Student: The target is Peptidase M15A C-terminal domain-containing protein.

Target sequence: MLNKYFKRKEFACRCGCGTSTVDAELLQVVTDVREHFGVPVVITSGHRCSNHNRRVGGAASSMHMTGKAADIKVSGVLPSTVATYLEEKYPSQYGIGRYNSFTHIDVRDGKARWRG

Starting minibinder: NQNLSPEEQEQLYKLLALMDAMEHAQSMEEVADIYDAFEVVGESYANTPSGRREYRKERRKMKREMRRQKRRVRARQ

A model of the two together, with the target as the first chain:
Amino acid sequence: MLNKYFKRKEFACRCGCGTSTVDAELLQVVTDVREHFGVPVVITSGHRCSNHNRRVGGAASSMHMTGKAADIKVSGVLPSTVATYLEEKYPSQYGIGRYNSFTHIDVRDGKARWRG
Amino acid sequence: NQNLSPEEQEQLYKLLALMDAMEHAQSMEEVADIYDAFEVVGESYANTPSGRREYRKERRKMKREMRRQKRRVRARQ
């Protein structure tokens, strides 16, 4: 267990290669989301190996390739609501991407906001 | 009757969240990643006899939704 809410395998590359790096700062941010909303958080995509990242159309510099990003779905909560919470908590940091099916969060140096 | 442990209930909620995510997928890549995440969560859920029965029900629903979303996404392209 990485902590009381998350196992490493939940962040493993979806291609099945076994890569599963999880940055400690990322884990803390996702854990805060779990604690704030009080409901289960699903990691739809965590670490991506280079092959899987290319296959899904990820950027060559994707934070998923270093284990510093997660695409998350919070049970019973809209992805936009999750993104708004993250933007309000971290107004000057992190990458936050708004998607219809999930919310992207990464612990980059700097700030990025987008809609996918 | 449904006698799920707290752990099984958490996994069920995760499977339902992935179903909701699938209903809103916008690309074939999203469909694939959401389904793969569903199978990872389902492996934990299906480790008990009661979880296995419920997982089979949820997986049938997910596969129907995935096929529907594949058609919908392809029609937009």

All structures and outcomes here are computed, not measured.

Would E29G give me a better binder?

Tutor: Yes, a better one is predicted, and it becomes the incumbent. Binder Glu29, in helix 2, rests against target Val56, which glycine only grazes. The contacts don't explain the gain.

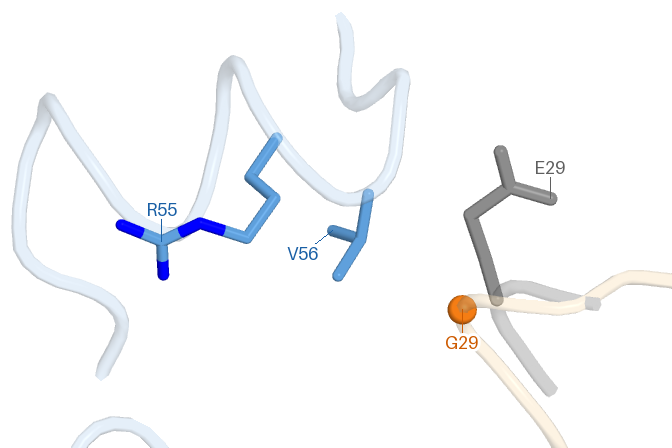
E29G near target Arg55 and Val56, with the old side chain gray, the new orange and target residues blue. In every panel, a dashed line is a polar contact in that particular model; the text counts only contacts that most of the models share.

Student: My colleague thinks L18P/D20K binds more poorly than the incumbent. Is that true?

Tutor: Yes, predicted binding is far poorer, with no reliable pose. In the incumbent, Leu18 meets target Val42 and Asp20 pairs with target Lys73. Proline may disrupt helix 1, and the new lysine may repel Lys73.

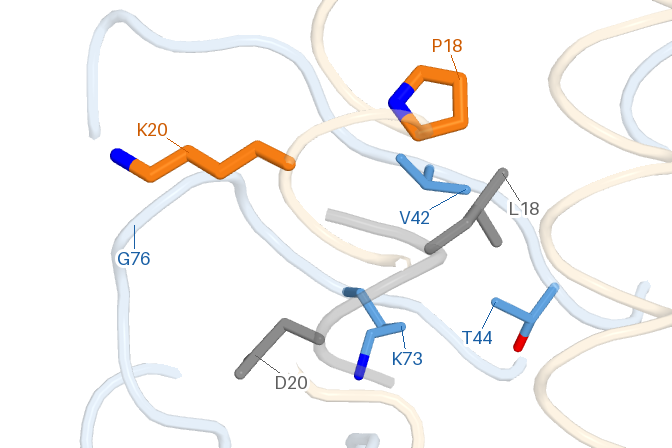
L18P/D20K with target Val42, Thr44 and Lys73.

Student: Does D33G weaken the binder's hold?

Tutor: Yes, the modelled hold is greatly reduced. Binder Asp33 touches target Arg14 and hydrogen-bonds to target His52. Glycine loses both and merely brushes target Thr44.

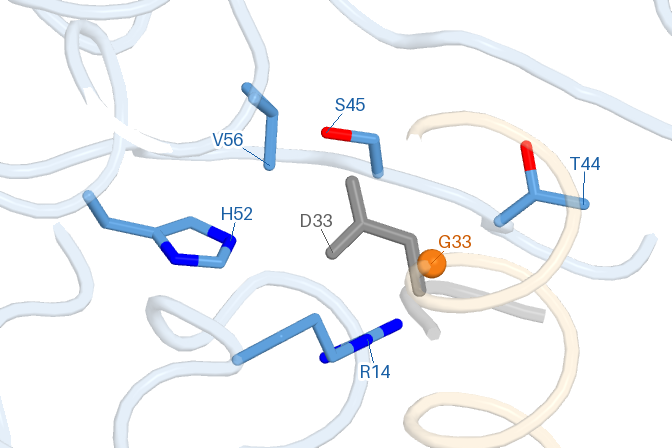
D33G with target Arg14, Thr44 and His52.

Student: Characterise the effect of Q9R/S44D.

Tutor: Favourable: computed binding improves, and both edits stay. Binder position 44 goes from no lasting contact to salt bridges with target Lys7 and Lys9, while binder position 9 remains unengaged. Charge pairing is the likely cause, though neither edit is tested alone.

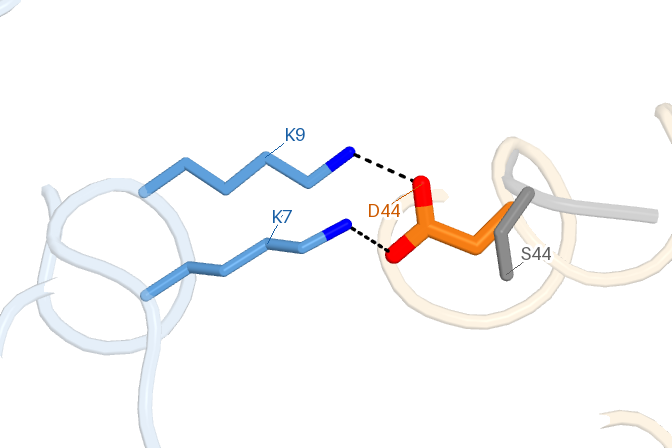
S44D with target Lys7 and Lys9.

Student: Does E30H/D33L tend to improve or spoil binding?

Tutor: Seemingly neither, in the predictions, so the incumbent stands. Binder His30 gives up glutamate's hydrogen bond to target Ser101 but lies against target Tyr99 and Phe102. Binder Leu33 trades its His52 hydrogen bond for packing on target Ser45, His52 and Val56. New bonds from the binder's backbone to Ser101 may help compensate.

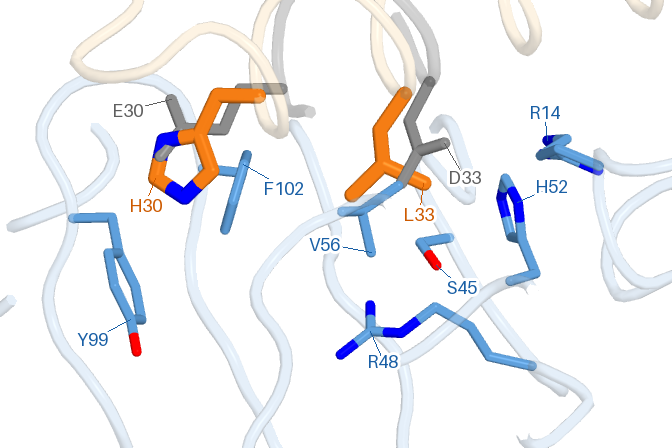
E30H/D33L with target Ser45, His52, Val56, Tyr99 and Phe102.

Student: Would ordering A37D get me a better binder?

Tutor: No, a far worse one is expected. Binder Ala37 sits lightly against target Arg14, Ile43 and Thr44. Aspartate forms a salt bridge with Arg14, but the binder shifts and helix 1 leaves target Pro40. This spot may not accommodate a larger, charged group.

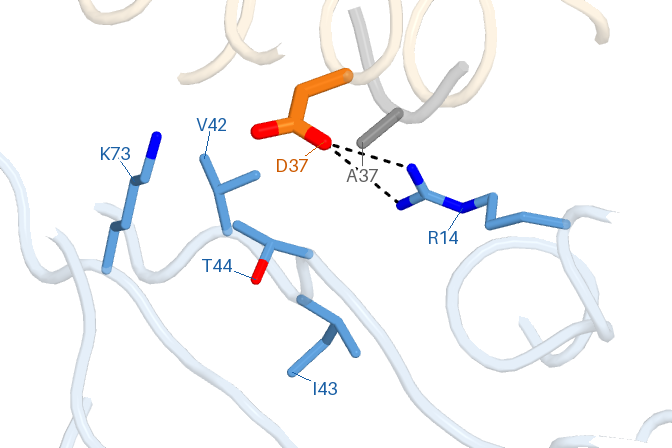
A37D with target Arg14, Val42, Ile43 and Thr44.

Student: Is my colleague right that D36P/E65I binds more poorly?

Tutor: No, it is predicted to bind more strongly, and both edits join the incumbent. Binder Pro36 still touches target Arg14, without aspartate's salt bridge, while binder Asp33 gains a hydrogen bond to target Ser45 and a salt bridge to target Arg48. Binder position 65, in helix 3, has no lasting contact either way. The two edits' contributions can't be separated.

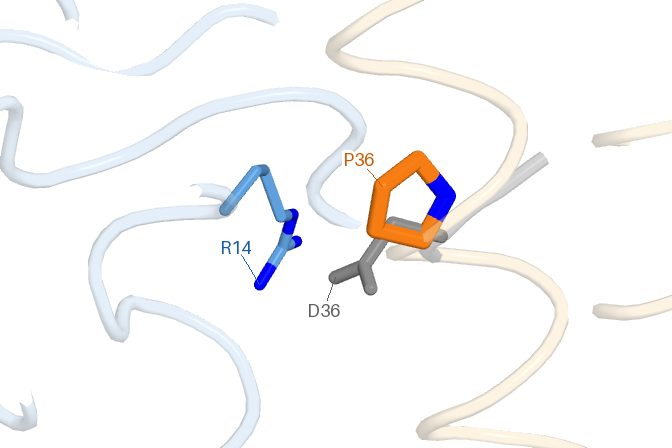
D36P with target Arg14.

Student: Does P36Q loosen the hold?

Tutor: No, the computed hold is about the same, and proline stays. Glutamine also leans on target Arg14. Binder Asp33 loses its new Ser45 and Arg48 partners, perhaps offset by binder Ile34 reaching target Thr44. Proline itself therefore seems dispensable.

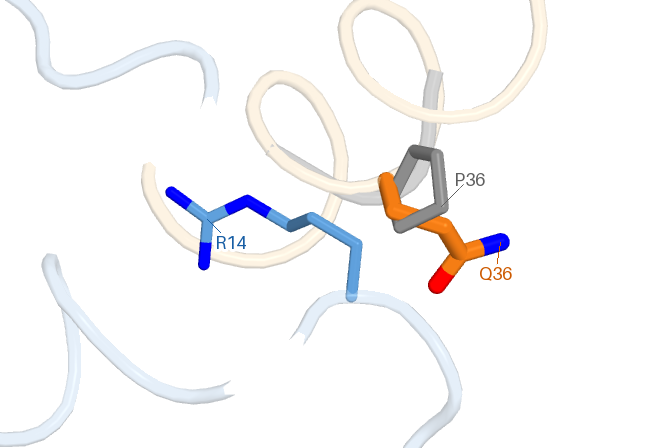
P36Q with target Arg14.

Student: How would you characterise K14R?

Tutor: Neutral: predicted binding is essentially unaltered, so lysine remains. Either helix 1 side chain pairs with target Glu10 and touches target Val42, suggesting that a long, positive residue is what matters. Arginine exchanges contact with target Pro40 for a hydrogen bond to the backbone of target Tyr5.

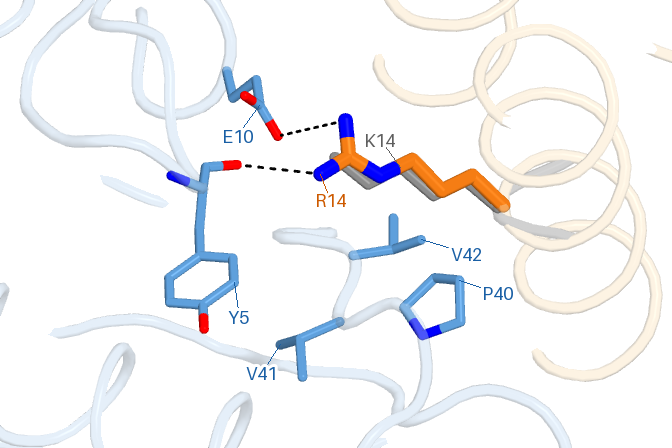
K14R with target Tyr5, Glu10, Pro40 and Val42.

Student: Does E10A/A21L improve binding or spoil it?

Tutor: It badly spoils predicted binding. Replacing binder Glu10 removes its salt bridge to target Arg34. Binder Leu21 meets target Lys73 and Ser101 as alanine does, but the pose moves and binder Asp20 loses Lys73. Lost charge, added bulk or both could be responsible.

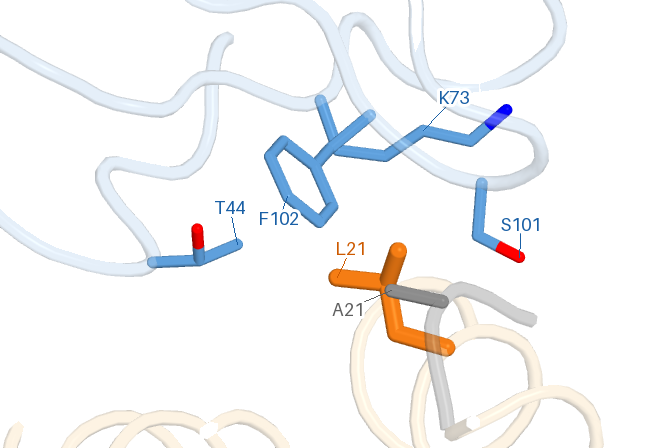
A21L with target Lys73 and Ser101.

Student: Would E30W/D33A be a better binder than I have now?

Tutor: No, it is predicted to be far worse, and its placement is uncertain. The incumbent's Glu30 bonds to target Ser101, and its Asp33 to target Ser45, Arg48 and His52. A bulky ring and a methyl group probably cannot replace that polar network.

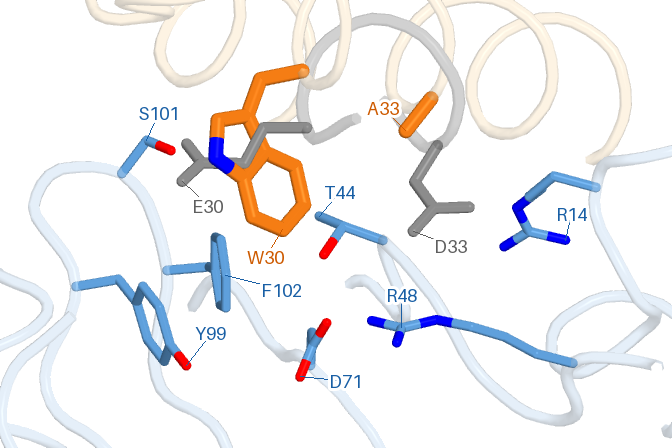
E30W/D33A with target Arg14, Arg48, Ser101 and Phe102.

Student: My colleague expects poorer binding from G29R/R52K. Do you agree?

Tutor: Yes, modelled binding is poorer. Binder Arg29 presses on target Val56 but brings positive charge near target Arg48, so repulsion is plausible. Binder position 52 has no stable contact before or after. Both long side chains seen at position 29 come with poorer predictions than glycine.

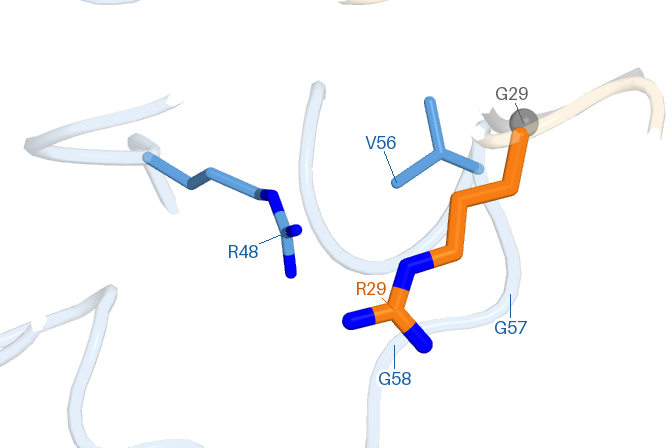
G29R with target Arg48 and Val56.

Student: Does E30N/D33R reduce the hold?

Tutor: Yes, the predicted hold drops sharply. Binder Asn30 keeps target Phe102 but loses the Ser101 bond. Binder Arg33 bonds to the backbone of target Val56, yet sets a like charge beside target Arg48, probably turning attraction into repulsion. Binder Glu43 also loses its salt bridge to target Lys9.

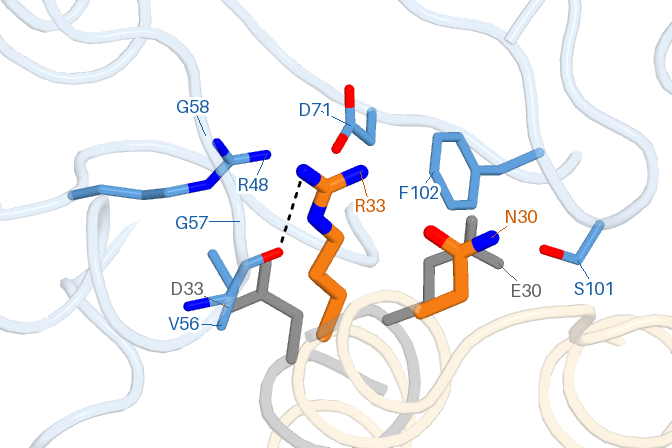
E30N/D33R with target Arg48, Val56, Ser101 and Phe102.

Student: Describe the effect of A17Q/A21Y.

Tutor: Very unfavourable: computed binding suffers greatly. Binder Gln17 keeps target Ser75 and adds target Pro40, while binder Tyr21 hydrogen-bonds to target Lys73 but leaves target Ser101. The binder shifts, separating its Lys14 from target Val42 and its Asp20 from Lys73. The larger pair may not fit this face of helix 1.

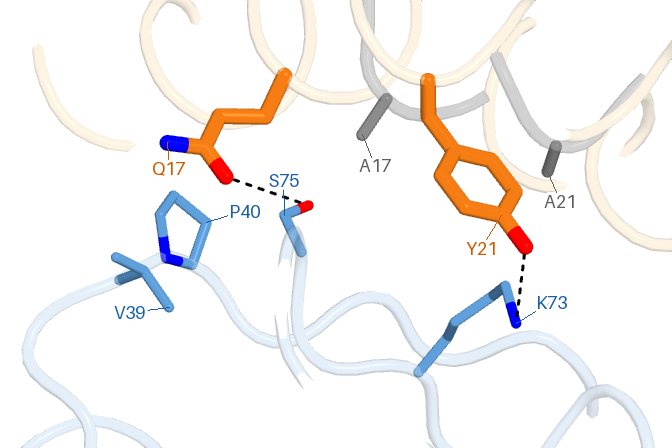
A17Q/A21Y with target Pro40, Lys73 and Ser75, the old binder laid onto the new pose.

Student: Does A21S tend to help or harm binding?

Tutor: Apparently neither, by prediction, so alanine stays. Serine keeps the contacts with target Lys73 and Ser101 and adds a hydrogen bond to the latter's backbone. Small size seems to matter more here than an extra bond.

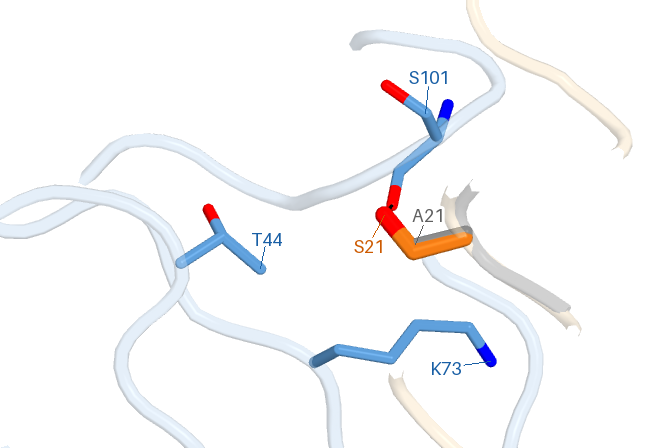
A21S with target Lys73 and Ser101.

Student: Would ordering L18F give me a better binder?

Tutor: No, the prediction is far worse. Phenylalanine extends leucine's contact with target Val42 to target Ile43 and Thr44. However, binder Lys14, Ala21 and His24 lose their packing against target Val42, Ser101 and Asn100, respectively. The ring may prop helix 1 away from the surface.

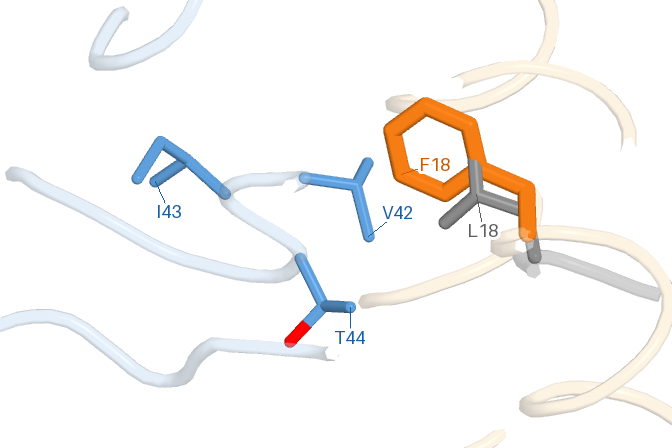
L18F with target Val42, Ile43 and Thr44.

Student: Does Y13L bind more poorly, as my colleague suspects?

Tutor: No, modelled binding is comparable, and the incumbent keeps tyrosine. Both side chains rest on target Pro40, so nonpolar contact seems sufficient without an aromatic ring.

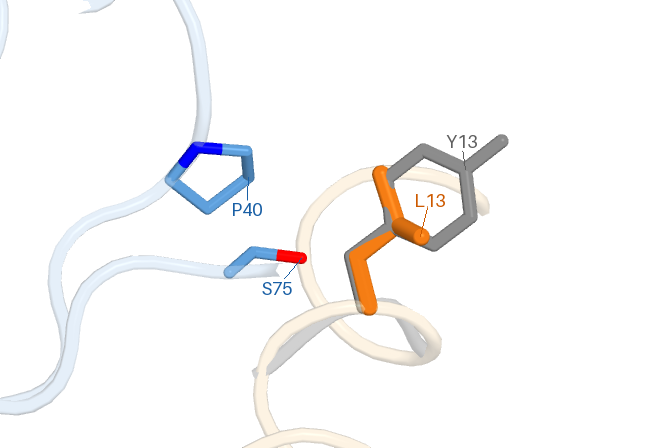
Y13L with target Pro40 and Ser75.

Student: Does E30V/D33Y lessen the hold?

Tutor: Yes, the expected hold is far weaker, and no dependable pose emerges. Valine cannot make binder Glu30's side-chain bond to target Ser101, and tyrosine lacks binder Asp33's charge for target Arg48. Either loss could contribute.

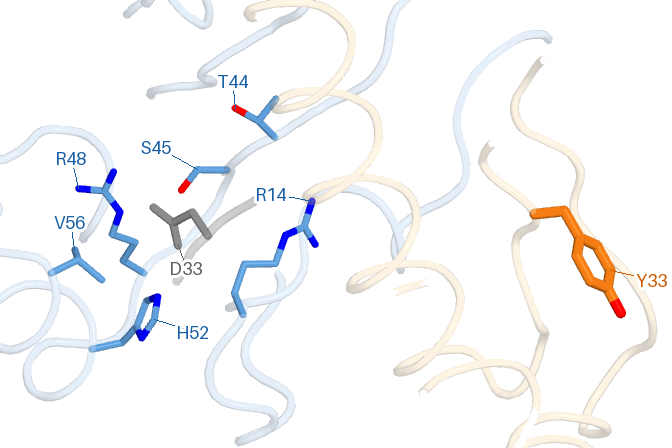
D33Y with target Arg14, Ser45, Arg48 and His52, the variant laid onto the earlier design's pose.

Student: Which design comes out best overall?

Tutor: The one carrying Q9R/E29G/D36P/S44D/E65I. It is predicted to bind far better than the start, with a confidently modelled interface.

Final sequence: NQNLSPEEREQLYKLLALMDAMEHAQSMGEVADIYPAFEVVGEDYANTPSGRREYRKERRKMKRIMRRQKRRVRARQ

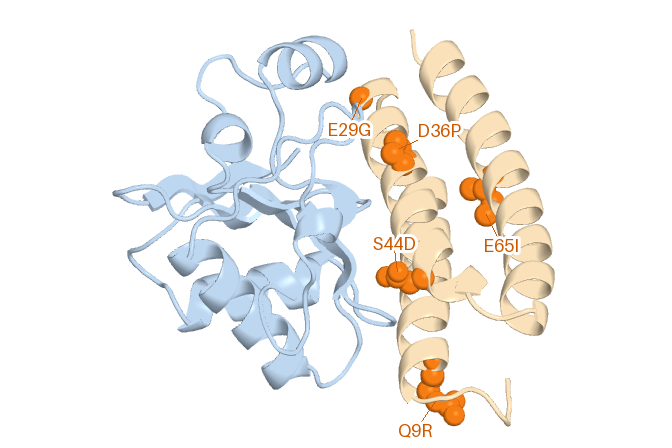
The final complex, with the target pale blue, the binder pale orange and side chains that differ from the start as orange spheres.

Student: What does this target want from a binder?

Tutor: The predictions favour matched charges around closely fitting side chains. On helix 1, binder Glu10, Lys14 and Asp20 pair with target Arg34, Glu10 and Lys73, respectively, and arginine also serves at 14. Among them, the binder does best with tyrosine or leucine at 13, alanine at 17, leucine at 18 against target Val42, and alanine or serine at 21.

On helix 2, they favour binder Gly29 and Ala37, with Glu30 facing target Ser101 and Asp33 among target Ser45, Arg48 and His52. Of the replacements tried for that acidic pair, only His30 with Leu33 keeps pace. Binder position 36 accepts proline or glutamine, and acids at 43 and 44 suit the patch formed by target Lys7 and Lys9.

The predictions argue against proline or extra bulk in the middle of helix 1, positive charge near target Arg48, and tiny residues at binder position 33, though much of this rests on paired edits. They also disfavour a new contact that displaces established ones, as with A37D and L18F.